# Side-chain replacements in a minibinder for a bacterial DUF2283 protein

A proline in a target loop marked this site on a bacterial DUF2283 domain-containing protein, with tyrosine, lysine and glutamine side chains of a 79-residue minibinder gathered around it. All structures and binding changes described here were computed, not measured.

Target: MEAIEYDYIEEADILEIFFERGEATGAVPVAEHVTLRFRREDGRPLSLILENFTYLVQAIEPGPRSFPLTREEWPPELEDSIIKMLTTPPVNQFLKVLTYQESPQAGQAIPIVYVTNSRRFEDILAPAA

Starting binder: GEPPYSLPPLLFEMSPEQAKEMFEELKEEAEEYKEEGIVESIEEDPDNPNILIVKYKNSDKVQRFELSEGNDYLMQLYQ

A model of the two together, with the target as the first chain:
């Protein structure tokens, strides 16, 4: 696996996390602020684009900021591939996908995602922290 | 075209091993937040070991995670 690289545009607060070199032939909004770029032909993730990055990684009450997945915007034929990418390395080292219920008695659970707040971002966040 | 509202929001199937690994990772994240002074306490439900309860210092809400054995999914619940 190639070394993971970061490109942070401080003025725009946009972080791109690169997993693999290559030309992206697909891109989907995973959730608000979160875009996955990938190669459609073999289902390999190439990068994540995180907009409003410092907002996304705040650990506040009750916990990290989370957002519903925007599955309705995904091409139906790609849904299984996108879910596989989101739930396996390297993507799942940065995004956690969970099923959310407001309470145990709620009638419906929805899929959500949040950006992991981990020490792997310390070099990027040091001036803002 | 939208799917019918009656469809459950189950997103994906995790193996029991993947779901357990994610559950342990969530516990590790909570321990880091506790070291940083953000999380007040981390408890496992004594009657249900698949439930993790995380309390934040500045919130009346608790974060409750449940590892769903019937669906092999991890759920996040708020109080």
């Amino acid at each position: 696996m190639e070394a993971i690289e970061y490109d942070y545009i401080e003025e725009a607060d946009i972080l791109e996390i690169f997993f693999e070199r290559g030309e992206a032939t697909g891109a989907v909004p995973v959730a608000e602020h979160v875009t996955l770029r990938f190669r459609r032909e073999d289902g390999r993730p190439l990068s994540l684009i995180l907009e409003n990055f410092t907002y996304l990684v705040q650990a506040i009450e009750p916990g990290p900021r989370s957002f519903p997945l925007t599955r309705e915007e995904w091409p139906p034929e790609l849904e299984d591939s996108i879910i596989k990418m989101l739930t396996t390395p390297p993507v799942n080292q940065f995004l956690k996908v969970l099923t959310y219920q407001e309470s145990p008695q709620a009638g419906q659970a929805i899929p959500i995602v949040y950006v992991t707040n981990s020490r792997r971002f310390e070099d990027i966040l040091a001036p803002a922290a | 075209g939208e799917p019918p509202y009656s469809l459950p929001p189950l997103l994906f199937e995790m193996s029991p091993e993947q779901a357990k690994e994610m559950f342990e990772e969530l516990k590790e994240e909570a321990e880091e937040y506790k070291e940083e002074g953000i999380v007040e306490s981390i408890e496992e439900d004594p009657d249900n070991p698949n439930i993790l309860i995380v309390k934040y210092k500045n919130s009346d809400k608790v974060q409750r995670f449940e590892l769903s054995e019937g669906n092999d999914y991890l759920m996040q619940l708020y109080q």

Each candidate carried replacements in the current lead, the best binder up to that point.

## The binder's strands and neighbouring positions

The first candidate changed aspartate 72 to valine in the binder's fourth strand, where the aspartate had no lasting target contact. The predicted effect was to strengthen binding, and this became the current lead. The pose shifted, and Val72 lay against target Leu98 with a backbone hydrogen bond to target Thr99. Valine, nonpolar and well suited to strands, probably favored both interactions.

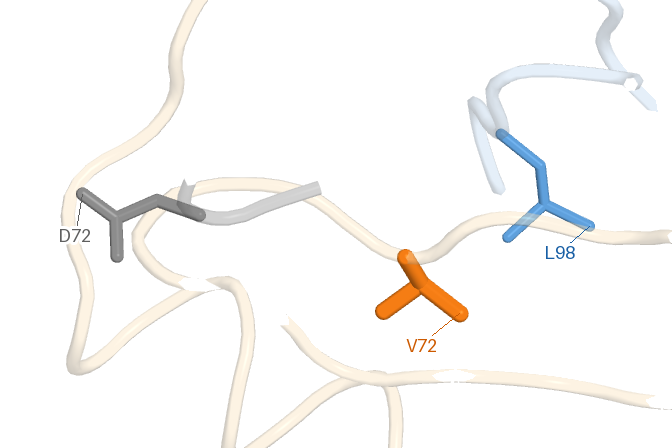
Aspartate 72 to valine beside target Leu98, with the old binder laid onto the new pose, the old side chain gray, the new one orange and the target blue. Throughout, dashed lines are the polar contacts of just the one model drawn; the text follows the consensus of the predictions, so the two can differ.

The next combined glutamine 18 to glutamate in the helix with tyrosine 56 to lysine in the second strand. Gln18 had grazed target Thr87 and Thr88, and Tyr56 had covered target Pro62 and Gly63. This candidate was predicted to bind less strongly than the current lead. Glu18 met target Thr88, while Lys56 kept only target Pro62. Losing the ring may have mattered, but neither replacement was isolated.

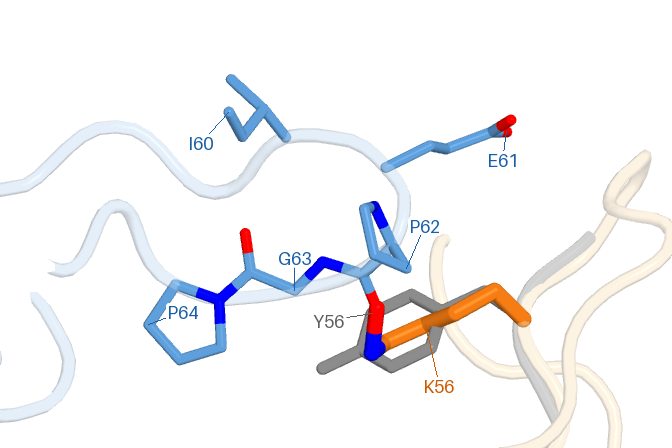
Tyrosine 56 to lysine near target Pro62, Gly63 and Pro64.

Methionine 75 to proline altered a fourth-strand residue that had rested on target Gln101, Ser103 and Pro104. In this candidate, the modelled hold on the target was far weaker, and no reliable pose emerged. Proline lacks a backbone NH and probably distorted the strand that paired with the target.

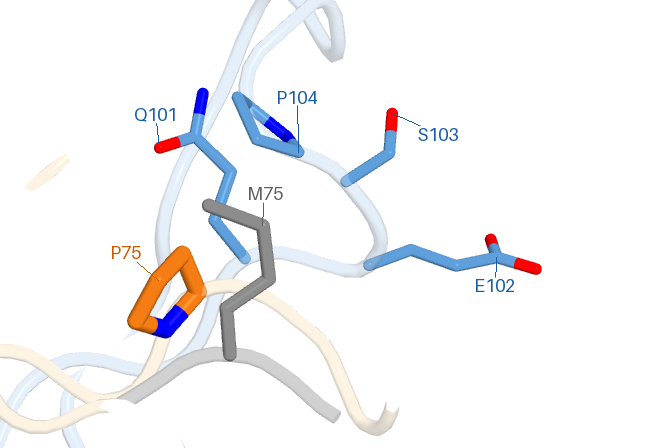
Methionine 75 to proline near target Gln101, Ser103 and Pro104.

Isoleucine 38 to aspartate, in a loop, accompanied tyrosine 73 to methionine in the fourth strand. The old residues had touched target Ala59 and Thr99, respectively. Grafting both onto the current lead left its predicted grip about the same, and neither was kept. In a shifted pose, Asp38 met target Pro62 and Met73 spanned target Thr99 and Gln101. Gains and losses elsewhere may have balanced.

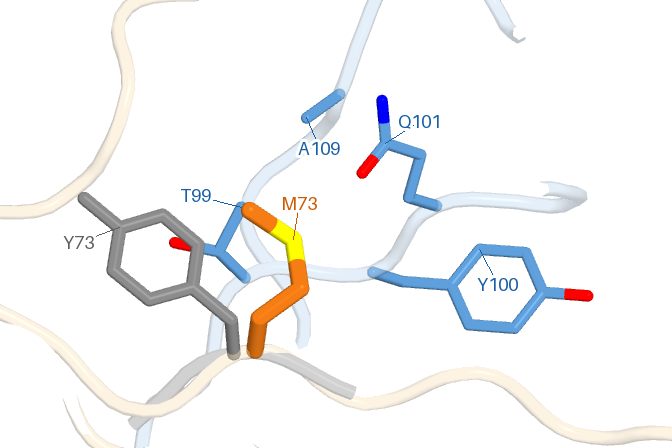
Tyrosine 73 to methionine near target Thr99 and Gln101.

## The binder's loops and the surface facing target Pro62

Leucine 10 to proline was paired with isoleucine 38 to leucine, both in loops. Leu10 had made no stable contact, whereas Ile38 had leaned on target Ala59. Bearing these replacements, the binder was predicted to bind far more strongly, and it became the current lead. Pro10 only brushed target Thr99, and Leu38 target Ala59, which hardly explained the gain. Proline may have stiffened the N-terminal loop, where binder Pro8 now reached target Gly107 and Gln108, but the pair left credit unresolved.

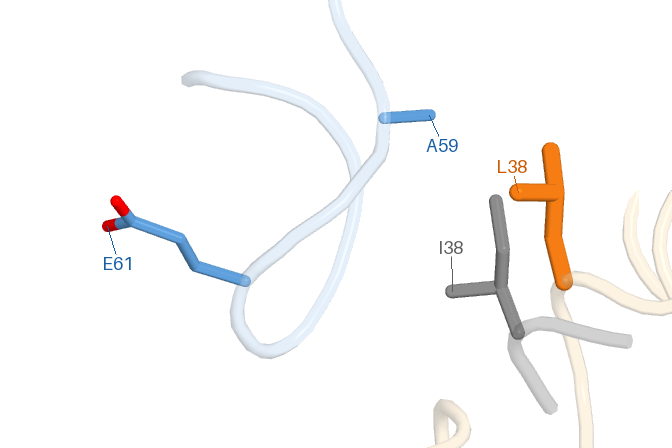
Isoleucine 38 to leucine near target Ala59 and Glu61.

Glutamine 63 to aspartate shortened a third-strand side chain that had hydrogen-bonded to target Tyr114 and the backbone of target Pro62. Its computed effect was to weaken binding. Asp63 made no persistent contact, presumably because it was too short and could not donate hydrogen bonds.

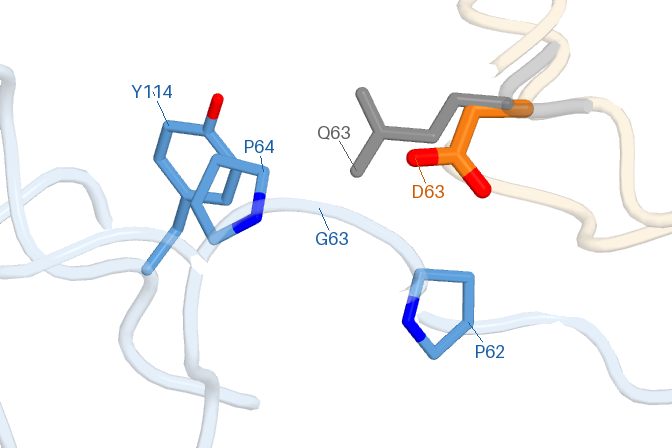
Glutamine 63 to aspartate near target Pro62 and Tyr114.

Leucine 11 to aspartate and serine 15 to aspartate added charge to the N-terminal loop. Leu11 had touched target Pro111, while Ser15 had no regular partner. The candidate was expected to bind about as strongly as the current lead, which was retained. Asp11 still touched target Pro111 and formed a salt bridge and backbone hydrogen bond with target Arg71, perhaps offsetting the loss of nonpolar surface.

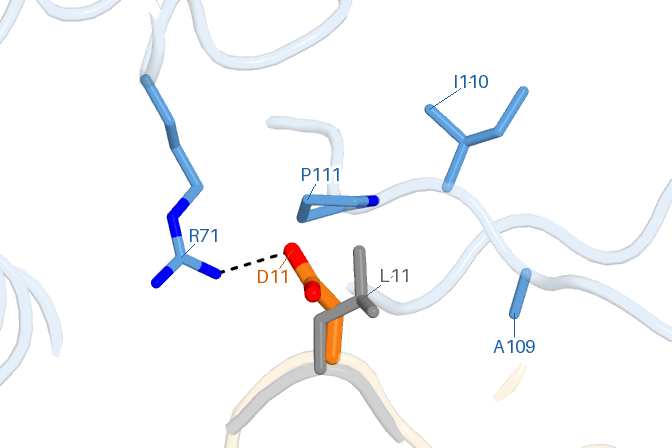
Leucine 11 to aspartate near target Arg71 and Pro111.

Tyrosine 5 to valine came with valine 72 to glutamine. Tyr5, in the N-terminal loop, had lain on target Pro104, and Val72 on target Leu98. Here the predicted hold was far weaker. Gln72 preserved the contacts with target Leu98 and Thr99, but Val5 disengaged, and binder Ser6 lost its hydrogen bonds to target Gln101 and Pro104. A loosened loop, a polar group against the target leucine, or both could have been responsible.

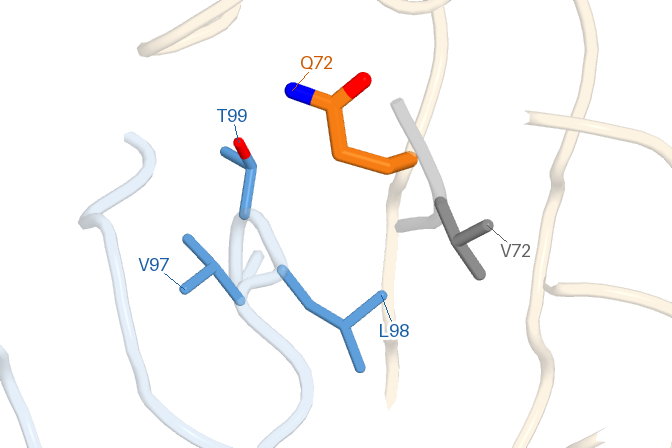
Valine 72 to glutamine near target Val97, Leu98 and Thr99.

Tyrosine 33 to phenylalanine removed a hydroxyl from the helix. The tyrosine had contacted target Ala59, Pro64 and Asn117 and hydrogen-bonded to the backbone of target Ser118. Introducing it left the modelled grip essentially unchanged, and the replacement was not kept. Phe33 touched only target Asn117, suggesting that the hydroxyl's bond added little.

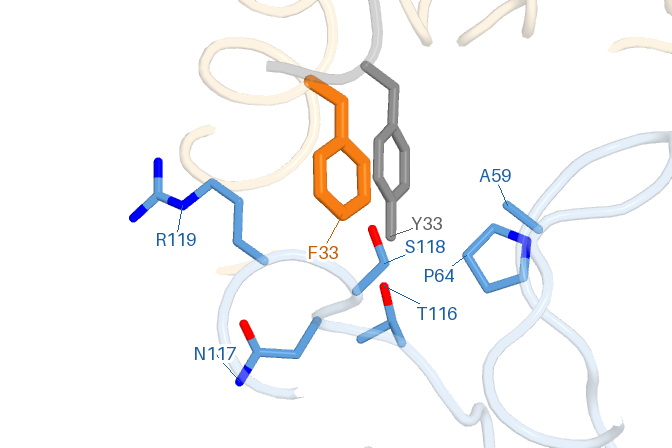
Tyrosine 33 to phenylalanine near target Ala59, Pro64, Asn117 and Ser118.

Serine 6 to threonine modified a loop residue whose backbone had bonded to target Gln101 and Pro104. With threonine, the binder had about the same predicted affinity, so serine stayed. Thr6 kept those bonds and added another to the backbone of target Pro104. The position appeared to work mainly through its backbone.

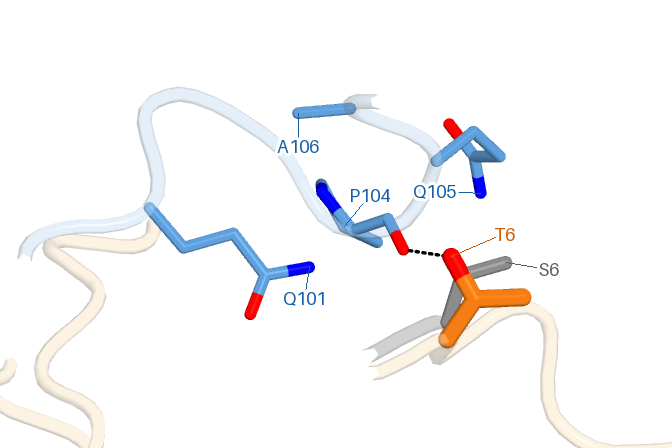
Serine 6 to threonine near target Gln101 and Pro104.

Tyrosine 56 to leucine removed the ring that by now lay across target Pro62, Gly63 and Pro64. The replacement was predicted to weaken binding. Leu56 reached only target Pro62, as lysine had. Nonpolar character alone seemed insufficient, and a broad, flat ring probably fitted this proline-glycine-proline surface better.

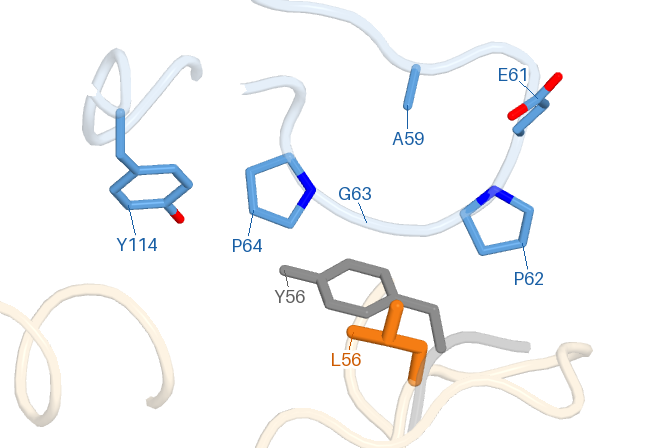
Tyrosine 56 to leucine near target Pro62, Gly63 and Pro64.

## The binder's N-terminal loop and helix

Proline 10 to valine changed the loop residue that had skimmed target Thr99. This candidate was computed to bind less strongly than the current lead. Val10 had no lasting contact, and binder Pro8 lost target Gly107, among other shifts. The result supported a role for proline in shaping the loop, which neither valine nor the original leucine would constrain as tightly.

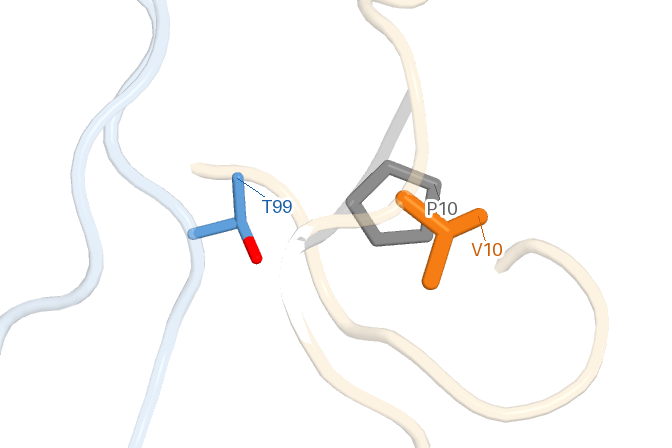
Proline 10 to valine near target Thr99.

Tyrosine 5 to leucine replaced the ring resting on target Pro104. The predicted hold was about the same, and the current lead stood. Leu5 scarcely reached that proline, and binder Ser6 lost its backbone bond to it. The ring thus seemed dispensable, hinting that Gln72 contributed to the earlier large loss, although valine at position 5 was never tested alone.

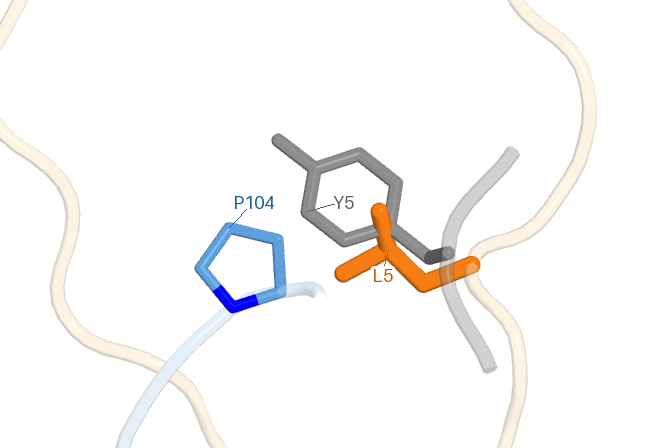
Tyrosine 5 to leucine near target Pro104.

Leucine 26 to tyrosine, in the helix, was combined with tyrosine 56 to histidine. Leu26 had sat against target Lys96 and Tyr114, and Tyr56 against target Pro62 through Pro64. Adding both to the current lead greatly loosened its predicted grip. Tyr26 kept its neighbours and gained target Leu98 and a hydrogen bond to the backbone of target Val97, whereas His56 touched only target Glu61. Uncovering the proline loop was a plausible cause, though the added bulk at position 26 could also have contributed.

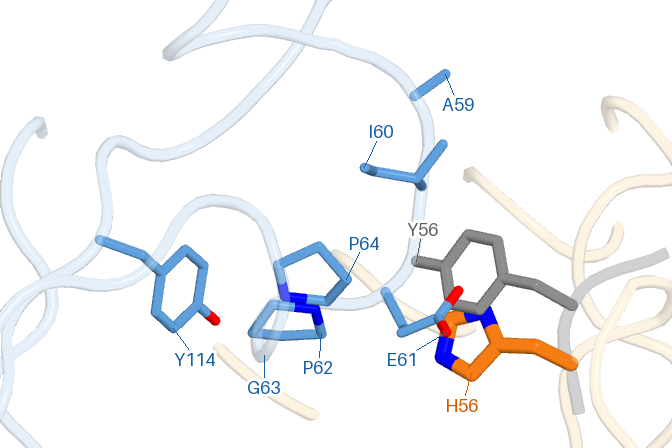
Tyrosine 56 to histidine near target Glu61, Pro62, Gly63 and Pro64.

Proline 3 to serine in the loop accompanied methionine 22 to tyrosine in the helix. Pro3 had grazed target Gln105, and Met22 had lain along target Lys96, Val97 and Leu98. Carrying both, the binder was expected to bind less strongly. Ser3 had no stable contact. Tyr22 hydrogen-bonded to the target backbone at Leu86, Leu95 and Val97 but lost target Leu98. Flexible methionine may have fitted better, or serine may have slackened the loop.

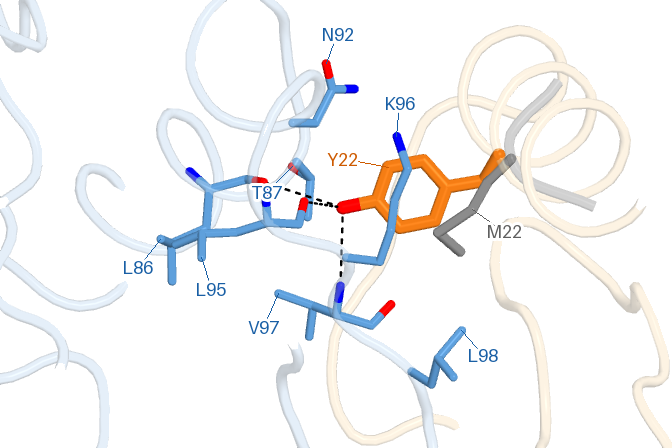
Methionine 22 to tyrosine near target Leu86, Leu95, Lys96, Val97 and Leu98.

Proline 8 to isoleucine altered a loop residue nestled against target Gln101, Gly107, Gln108 and Ala109. The modelled effect was to strengthen binding, and this became the current lead. Ile8 kept those contacts, reached target Ala106 and made a backbone hydrogen bond to target Gln101. The larger side chain and the newly available backbone NH probably both helped.

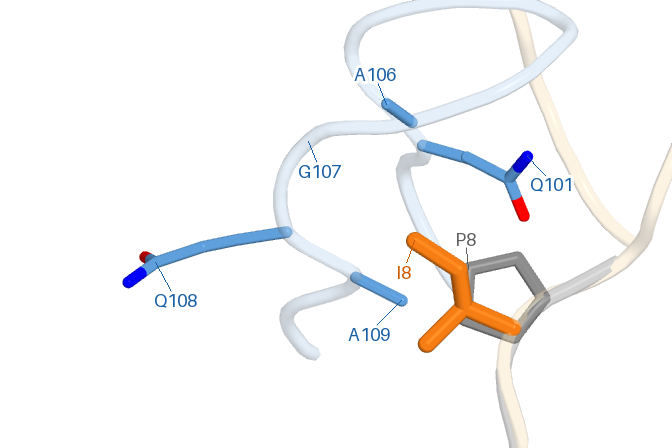
Proline 8 to isoleucine near target Gln101 and Ala106 through Ala109.

## The interface as a whole

The best design combined proline 8 to isoleucine, leucine 10 to proline, isoleucine 38 to leucine and aspartate 72 to valine. It was predicted to bind far more strongly than the starting binder, with a confidently modelled interface.

Final binder: GEPPYSLIPPLFEMSPEQAKEMFEELKEEAEEYKEEGLVESIEEDPDNPNILIVKYKNSDKVQRFELSEGNVYLMQLYQ

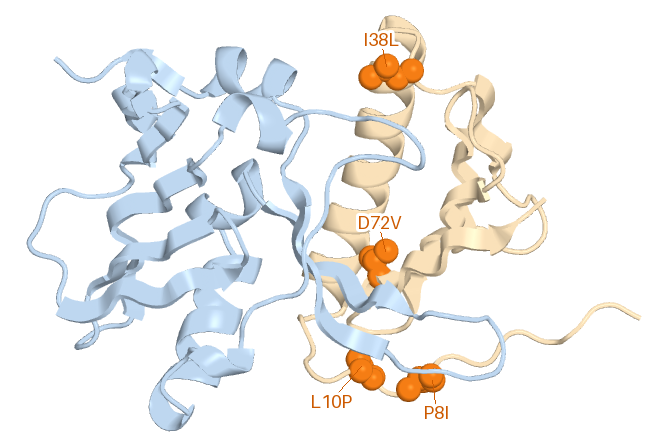
The final complex, with the target pale blue, the binder pale orange and side chains that differ from the start as orange spheres.

The predictions favored a binder strand paired with target Thr99 and Gln101, with valine at binder position 72 against target Leu98. At the target's Pro62 loop, they favored tyrosine at binder position 56 and a hydrogen-bond donor, glutamine, at 63. The binder's N-terminal loop did best with nonpolar isoleucine at 8 and proline at 10, while the contribution of binder Leu38 was never isolated. The helix supplied nonpolar Met22 and Leu26, along with glutamates that formed salt bridges to target Lys96, Arg119 and Arg120, though those glutamates were not varied.

Binder positions 5, 6, 11 and 33 tolerated some replacements, and added polar contacts did not reliably improve predicted binding. The predictions disfavored proline within the pairing strand at 75, aspartate at 63 or 72, and every candidate that gave up the tyrosine at 56.